# Mutations in a helical minibinder against a jacalin-type lectin domain

A tyrosine on one strand of the target lay where the starting binder's first helix met the loop leading to its second. The target was a jacalin-type lectin domain-containing protein from Chytriomycetaceae, possibly a single domain of it, and the binder had 69 residues. All structures and binding outcomes were computational predictions, not assay measurements.

Target sequence: MQGLHEAQVLSIVHGPTGSGGSPFDDLSAVPGGRTIEYIHRITGSSGLFWNTHALSLQFFYILDNGSEWTPGPRGDPANLQHAQLFDLTFHPTDDIASATVWNAYSHEIGRIVSGIEFHYTNKTRPGFKGKTVVGTVSPEFAANIVLPGRVVCSKGRAGMVLDGLQFYHLAGNCV

Starting binder: MSESERELLKLLKMYIESYTSSLEGQAKMIEFMIEHDPENIERIREAIEDFIESVEEFIEILEEFKERL

In silico complex, binder last:
């Protein structure tokens, strides 16, 4: 619960975690005494690893004191063939309303993350609905994470590439 | 119905949609692994364990809603 509103958060972490790579948990890694306000920026690369669509990426968060913080990269872009860089920035008034994590399979490394689809709204533009995708999306391998409230930060597993990805969500008081 | 009951049912619908979609995706991945890489038993077993864990989480959430309704 550290890093989120203490009394009002229902954190829901769904989807496959896999066994590849090493675990990470951005909520647990937040600098002492600070909380994450929102995901500000996501940078990374999508490409092929053992002929399988894969990602490397890095989340940048805005903390409660206004500073930008990153727990560092997950995966290494040097491992990706035909890498395409991405640099996704959310406006401070954006709200990530849901995220979908897409997976791929490689014989050599098993199940890995191939793409992420974000759906977002904007507080200053009523009715606006945005969608953005990094990596490769396939309906056959969807790990859908449909969340009430704002997506706040991530956890998962990573090594040479991003192996698994989940999100913490701000669910409000209805539960 | 009350406003709190309406919100609880809306949340339940969201959880059901999320978990059924996730379980469907995991099942398709396991099927794919069996069809195209049956020799990789260790990876198939890992995927089954993940699937079981997700089912157990879904059951726990449904039980909680059942008690609250």
């Amino acid at each position: 619960m550290q890093g989120l509103h203490e009394a009002q958060v229902l954190s829901i972490v769904h989807g496959p975690t896999g066994s590849g790579g090493s675990p990470f948990d951005d909520l647990s890694a937040v600098p002492g005494g600070r909380t994450i306000e929102y995901i500000h920026r996501i940078t990374g690369s999508s490409g092929l690893f053992w002929n399988t669509h894969a990602l490397s990426l890095q989340f940048f968060y805005i903390l409660d004191n206004g500073s930008e913080w990153t727990p560092g990269p997950r995966g290494d872009p040097a491992n990706l063939q035909h890498a395409q860089l991405f640099d996704l920035t959310f406006h401070p008034t954006d709200d990530i309303a849901s995220a979908t994590v897409w997976n791929a399979y490689s014989h050599e490394i098993g199940r890995i993350v191939s793409g992420i689809e974000f759906h977002y709204t904007n507080k200053t533009r009523p009715g606006f609905k945005g969608k953005t995708v990094v990596g490769t999306v396939s309906p056959e391998f969807a790990a859908n994470i449909v969340l009430p409230g704002r997506v706040v930060c991530s956890k998962g597993r990573a090594g040479m590439v991003l192996d698994g990805l989940q999100f913490y969500h701000l669910a409000g008081n209805c539960v | 119905m009350s406003e709190s009951e309406r919100e609880l049912l809306k949340l339940l619908k969201m959880y059901i949609e999320s978990y059924t979609s996730s379980l469907e995706g995991q099942a398709k991945m396991i099927e794919f692994m069996i069809e195209h890489d049956p020799e990789n038993i260790e990876r198939i077993r890992e995927a089954i364990e993940d699937f079981i864990e997700s089912v157990e989480e879904f059951i726990e959430i449904l039980e909680e809603f059942k008690e609250r309704l």

Each trial mutated the baseline, meaning the best design so far, and was compared with it. Residues belong to the binder unless marked as the target's.

## Trial 1: Y15M, M33V and D37G

In helix 1, Y15 grazed target L10 and M33 rested on target Y105. Loop residue D37 hydrogen-bonded to target Y105 and H107. Relative to the baseline, the variant was predicted to bind far worse and was discarded. It had no reliable pose. Glycine cannot supply the aspartate's side-chain hydrogen bonds, a plausible but unisolated cause.

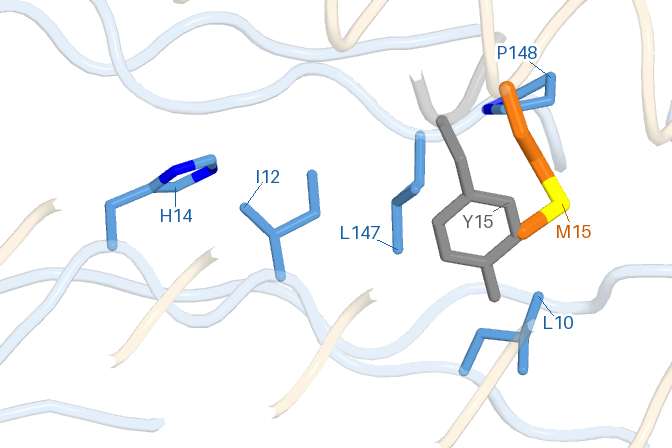
Y15M is shown near target L10, H14 and L147, with the old side chain gray, the new one orange and target residues blue. Here and below, any dashes link polar atoms that lie close in one sampled model; the text goes by what most predictions agree on, which may be fewer bonds.

## Trial 2: D50R

D50, in helix 2, formed a salt bridge with target R111. The mutation greatly weakened predicted binding and was dropped. No dependable pose emerged, probably because an attractive charge pair had become two repelling arginines.

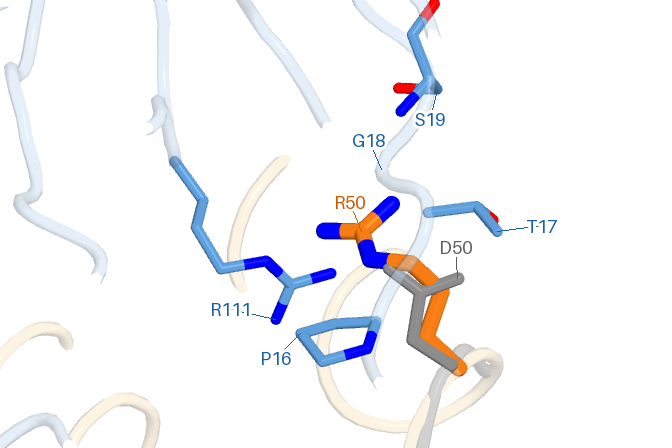
D50R is laid onto the baseline pose near target T17, S19 and R111.

## Trial 3: Y15W and E64D

Y15 only brushed target L10, and E64 in helix 2 had no persistent contact. The computed consequence was roughly preserved binding, so the baseline stood. W15 lay against target H14 and L147, D64 made no lasting contact, and D50 lost its packing against target R111. Position 15 apparently had room for a larger ring.

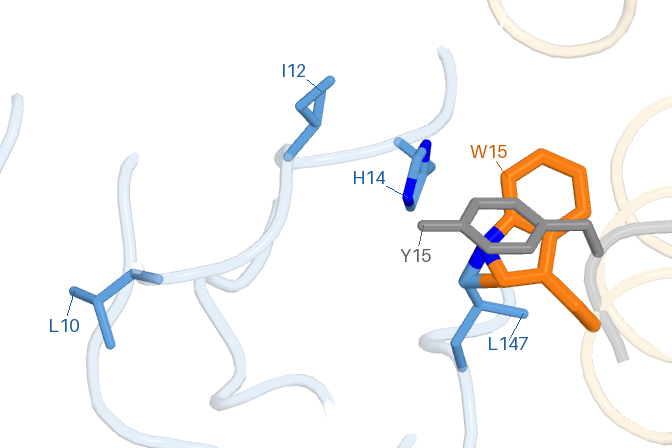
Y15W is shown with target L10, I12, H14 and L147.

## Trial 4: Y19Q and D37L

Y19 in helix 1 lightly touched target V13, while D37 bonded to target Y105 and H107. The pair was predicted to bind much worse than the baseline and was rejected. Its placement was uncertain. As in trial 1, the aspartate's hydrogen-bonding group was gone, which suggested a role for it, although Y19Q may have contributed.

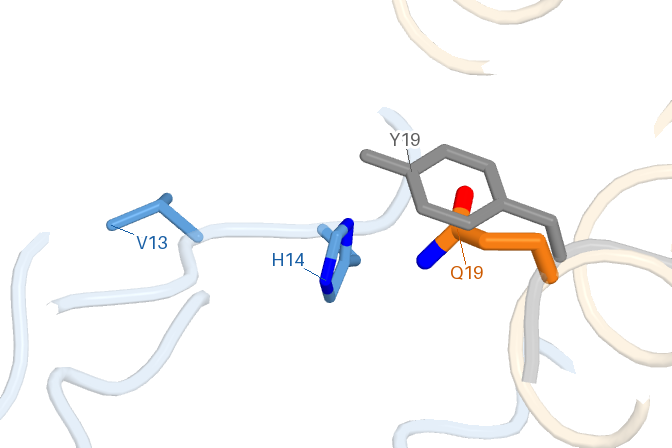
Y19Q is laid onto the baseline pose beside target V13 and H14.

## Trial 5: F32M and M33S

Near the end of helix 1, F32 contacted target Y105 and F141, and M33 contacted target Y105. The mutations sharply weakened modelled binding and were not kept. No convincing pose remained. Losing an aromatic ring and a long nonpolar side chain together probably left too little to cover the target's rings.

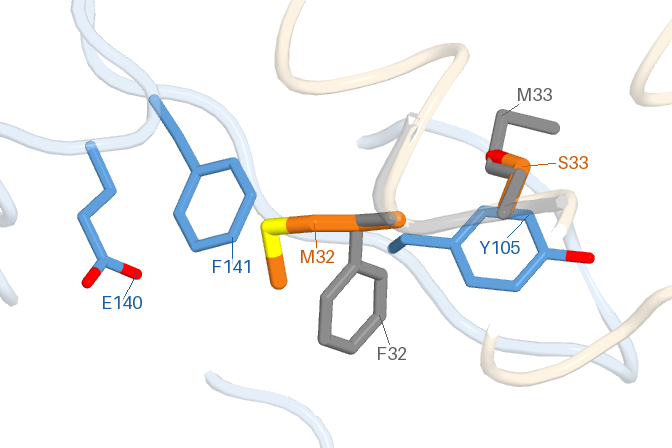
F32M and M33S are laid onto the baseline pose near target Y105 and F141.

## Trial 6: S18V and E57I

S18 in helix 1 hydrogen-bonded to the backbone of target V146, and E57 in helix 2 skimmed target V13. The expected consequence was essentially unchanged binding, and the baseline was retained. V18 rested against target I145 and V146, and I57 grazed target I12. D50 exchanged packing against target R111 for a hydrogen bond to target T17. Nonpolar contact may have offset the lost serine bond.

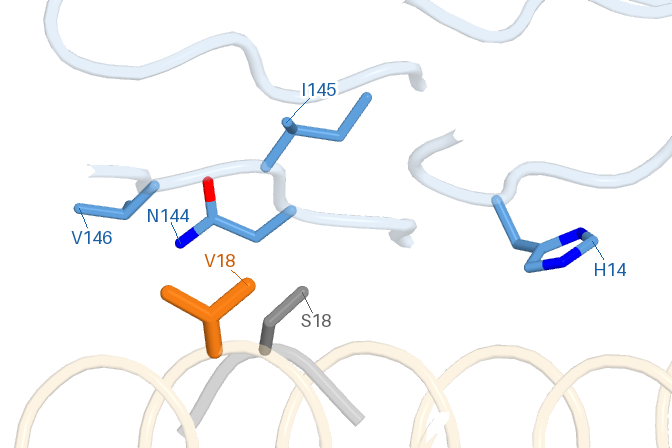
S18V is shown with target N144, I145 and V146.

## Trial 7: S22I, N40K and R43H

S22 in helix 1 lightly contacted target A142 to N144. Loop residue N40 hydrogen-bonded to target Y105 and the backbone of target H107. R43 in helix 2 bonded to the backbone of target E108 and lay against target I109 and G110. Relative to the baseline, the variant was predicted to bind better, and all three mutations were carried forward.

H43 contacted target Y105, I109 and G110 and bonded to the backbone of target H107 and G110. K40 stayed against target H107 without the hydrogen bonds, while I22 made only glancing contacts. S21 gained a bond to the backbone of target N144. Histidine's compact, polar ring may have suited this turn of the target, but no mutation was tested alone.

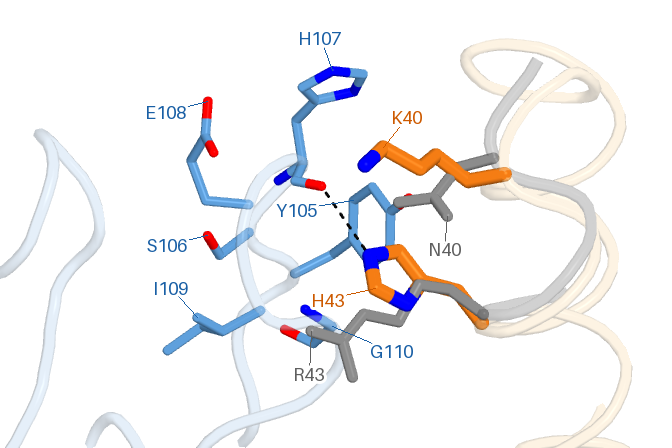
R43H and N40K are shown with target Y105, H107, I109 and G110.

## Trial 8: S18T, M33I and H43N

S18 bonded to the backbone of target V146, M33 rested on target Y105, and H43 engaged target Y105, H107, I109 and G110. The mutations markedly weakened predicted binding and were discarded. The pose shifted: I33 and N43 contacted only target Y105, T18 lacked the backbone bond, and S21 left target N144. Asparagine may have been too small to replace the ring, though the causes were not separated.

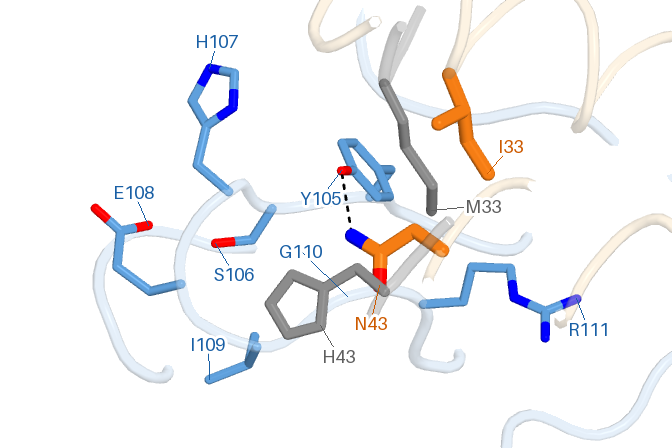
H43N and M33I are shown with target Y105, H107, I109 and G110.

## Trial 9: E17F, I22V and F32L

In helix 1, E17 had no stable contact, I22 brushed target H14 and A143 to I145, and F32 met target Y105 and F141. The computed consequence was greatly weakened binding, and the variant was dropped. It could not be placed reliably. As in trial 5, the F32 ring was lost, a possible shared cause.

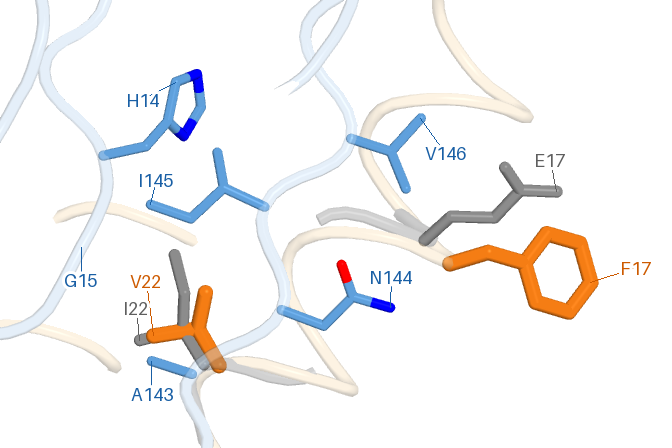
I22V and E17F are laid onto the baseline pose near target H14 and A143 to V146.

## Trial 10: Q26E

Q26, in helix 1, made no consistent target contact. The mutant was predicted to bind better than the baseline and replaced it. E26 formed a salt bridge with target R111, while Y15 gained contact with target L10 and M29 with target N103. Additional negative charge near the arginine was a likely explanation.

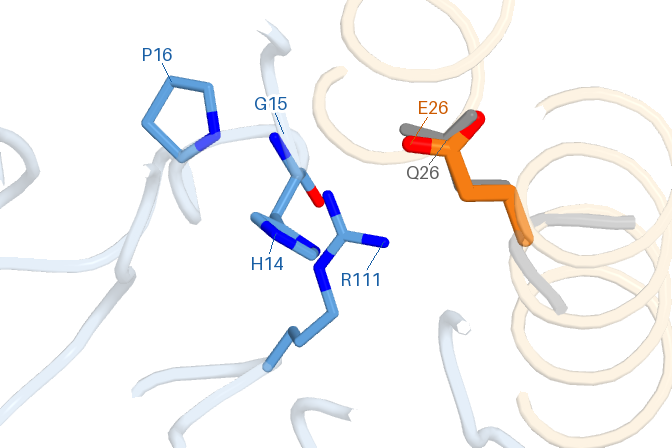
Q26E is shown with target P16 and R111.

## Trial 11: E7K and M33I

Early in helix 1, E7 touched target V175, while M33 lay on target Y105. The pair improved predicted binding and was carried forward. K7 reached target C174 as well as V175, I33 stayed on target Y105, and Y19 settled against target V13. However, Y15 left target L10 and I12, and E26 lost its salt bridge. Lysine might favor the target's negatively charged chain end, but these mixed contacts did not clearly explain the gain.

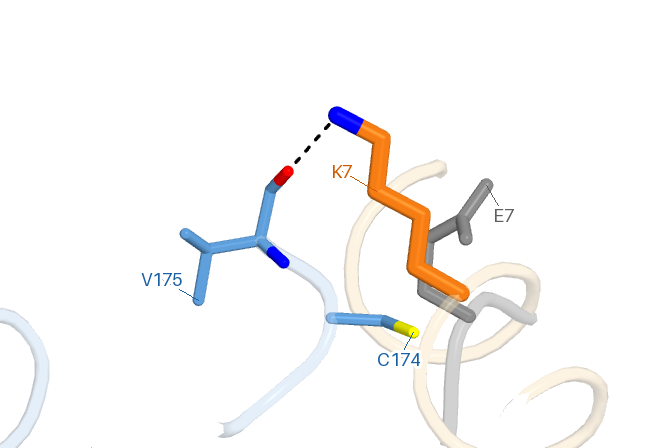
E7K is shown beside target C174 and V175.

## Trial 12: L11E

L11, in helix 1, rested against target P148. The modelled consequence was largely preserved binding, so leucine stayed. E11 kept that contact, reached target C174 and bonded to the backbone of target G172. The new bond may have balanced the cost of placing a charge there.

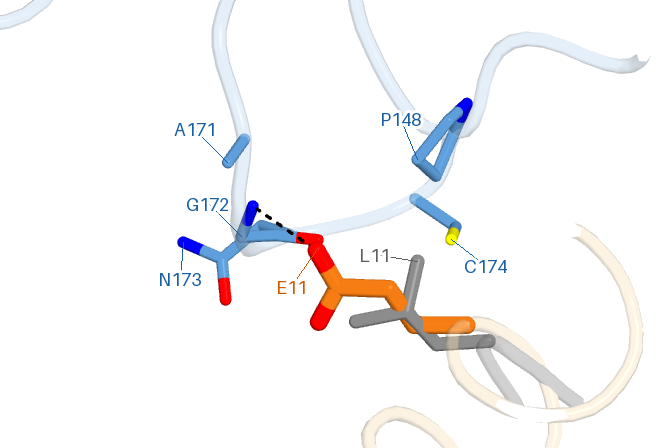
L11E is shown with target P148, G172 and C174.

## Trial 13: M29E and E39K

M29 in helix 1 lay among target Y105, R111 and F141, and loop residue E39 grazed target H107. Relative to the baseline, the variant was expected to bind far worse and was rejected. E29 formed a salt bridge with target R111 and still touched target F141, but left target Y105. K39 had no steady partner, K28 lost target F141, and D50 lost target P16. The salt bridge probably could not repay the loss of methionine's nonpolar contact, although E39K was a possible contributor.

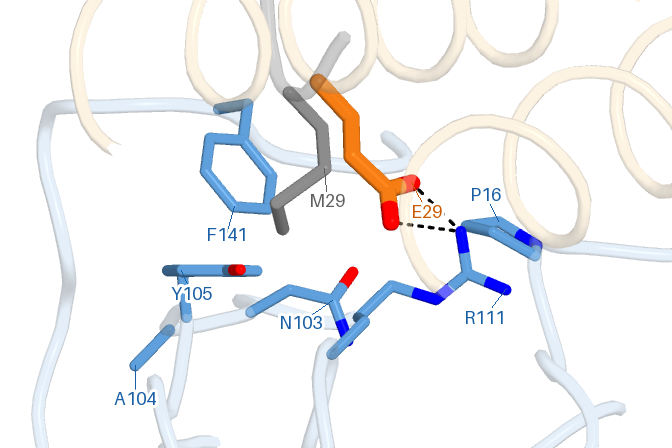
M29E is shown with target Y105, R111 and F141.

## Trial 14: S18P, E26Y and F32M

S18 bonded to the backbone of target V146, E26 lay against target P16, and F32 contacted target Y105 and F141. The mutations severely weakened predicted binding and were not kept. In a shifted pose, P18 met target P148, Y26 skimmed target H14 and G15, and M32 retained only target Y105. L11 and Y15 both left target P148. Proline may have distorted helix 1, and losing the acid or the ring could also have mattered.

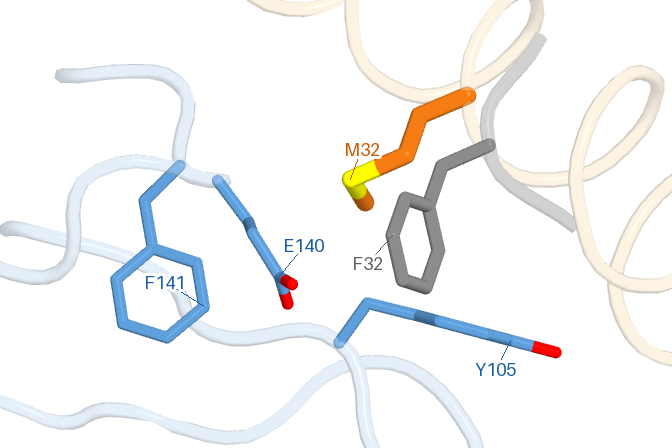
F32M is shown with target Y105, E140 and F141.

## Trial 15: S18T

The S18 hydroxyl bonded to the backbone of target V146. The predicted consequence was nearly unchanged binding, and serine was retained. T18 kept the bond and added contact with target I145, consistent with room for a small branched residue. This result and trial 11 made H43N the likeliest cause of the loss in trial 8, although the baselines differed.

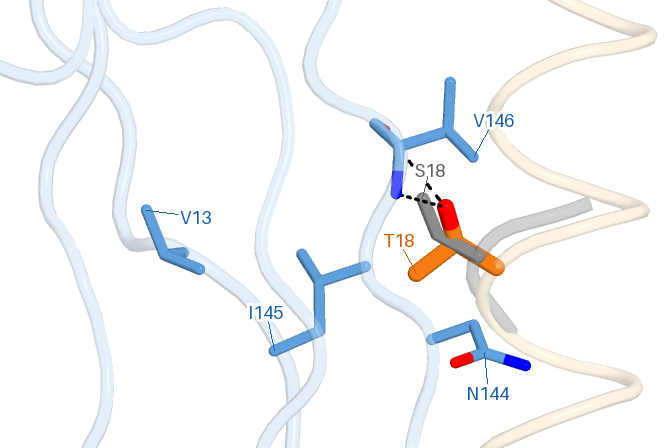
S18T is shown with target N144, I145 and V146.

## Final design

The best design came from trial 11 and carried E7K, S22I, Q26E, M33I, N40K and R43H. It was predicted to bind far better than the start, with a confidently modelled interface.

Final binder: MSESERKLLKLLKMYIESYTSILEGEAKMIEFIIEHDPEKIEHIREAIEDFIESVEEFIEILEEFKERL

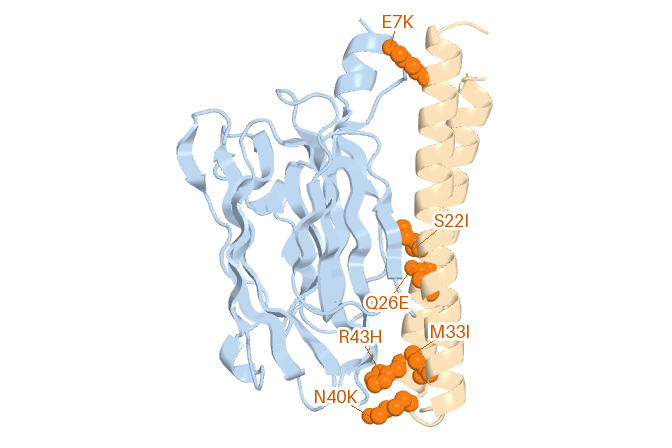
The final complex is shown with the target pale blue, the binder pale orange and side chains that differ from the start as orange spheres.

## What the predictions favored

The predictions favored nonpolar cover for target Y105 and F141, supplied by M29, aromatic F32 and I33. Beside this cluster, they favored D37 bonding to target Y105 and H107, and H43 combining ring contact with a backbone bond to target G110. Support for these positions came from combined mutations. Single mutations supported acidic residues near target R111, with D50 forming the salt bridge and E26 nearby.

The rest of helix 1 appeared more tolerant. Position 18 accepted serine, threonine or valine, position 15 tyrosine or tryptophan, and position 11 leucine or glutamate. K7 and I22 were retained without individual tests.

The clearest thing to avoid was positive charge at position 50. The predictions also disfavored variants that placed an acid at 29, removed the ring at 32 or 43, replaced D37 with glycine or leucine, or put proline within helix 1.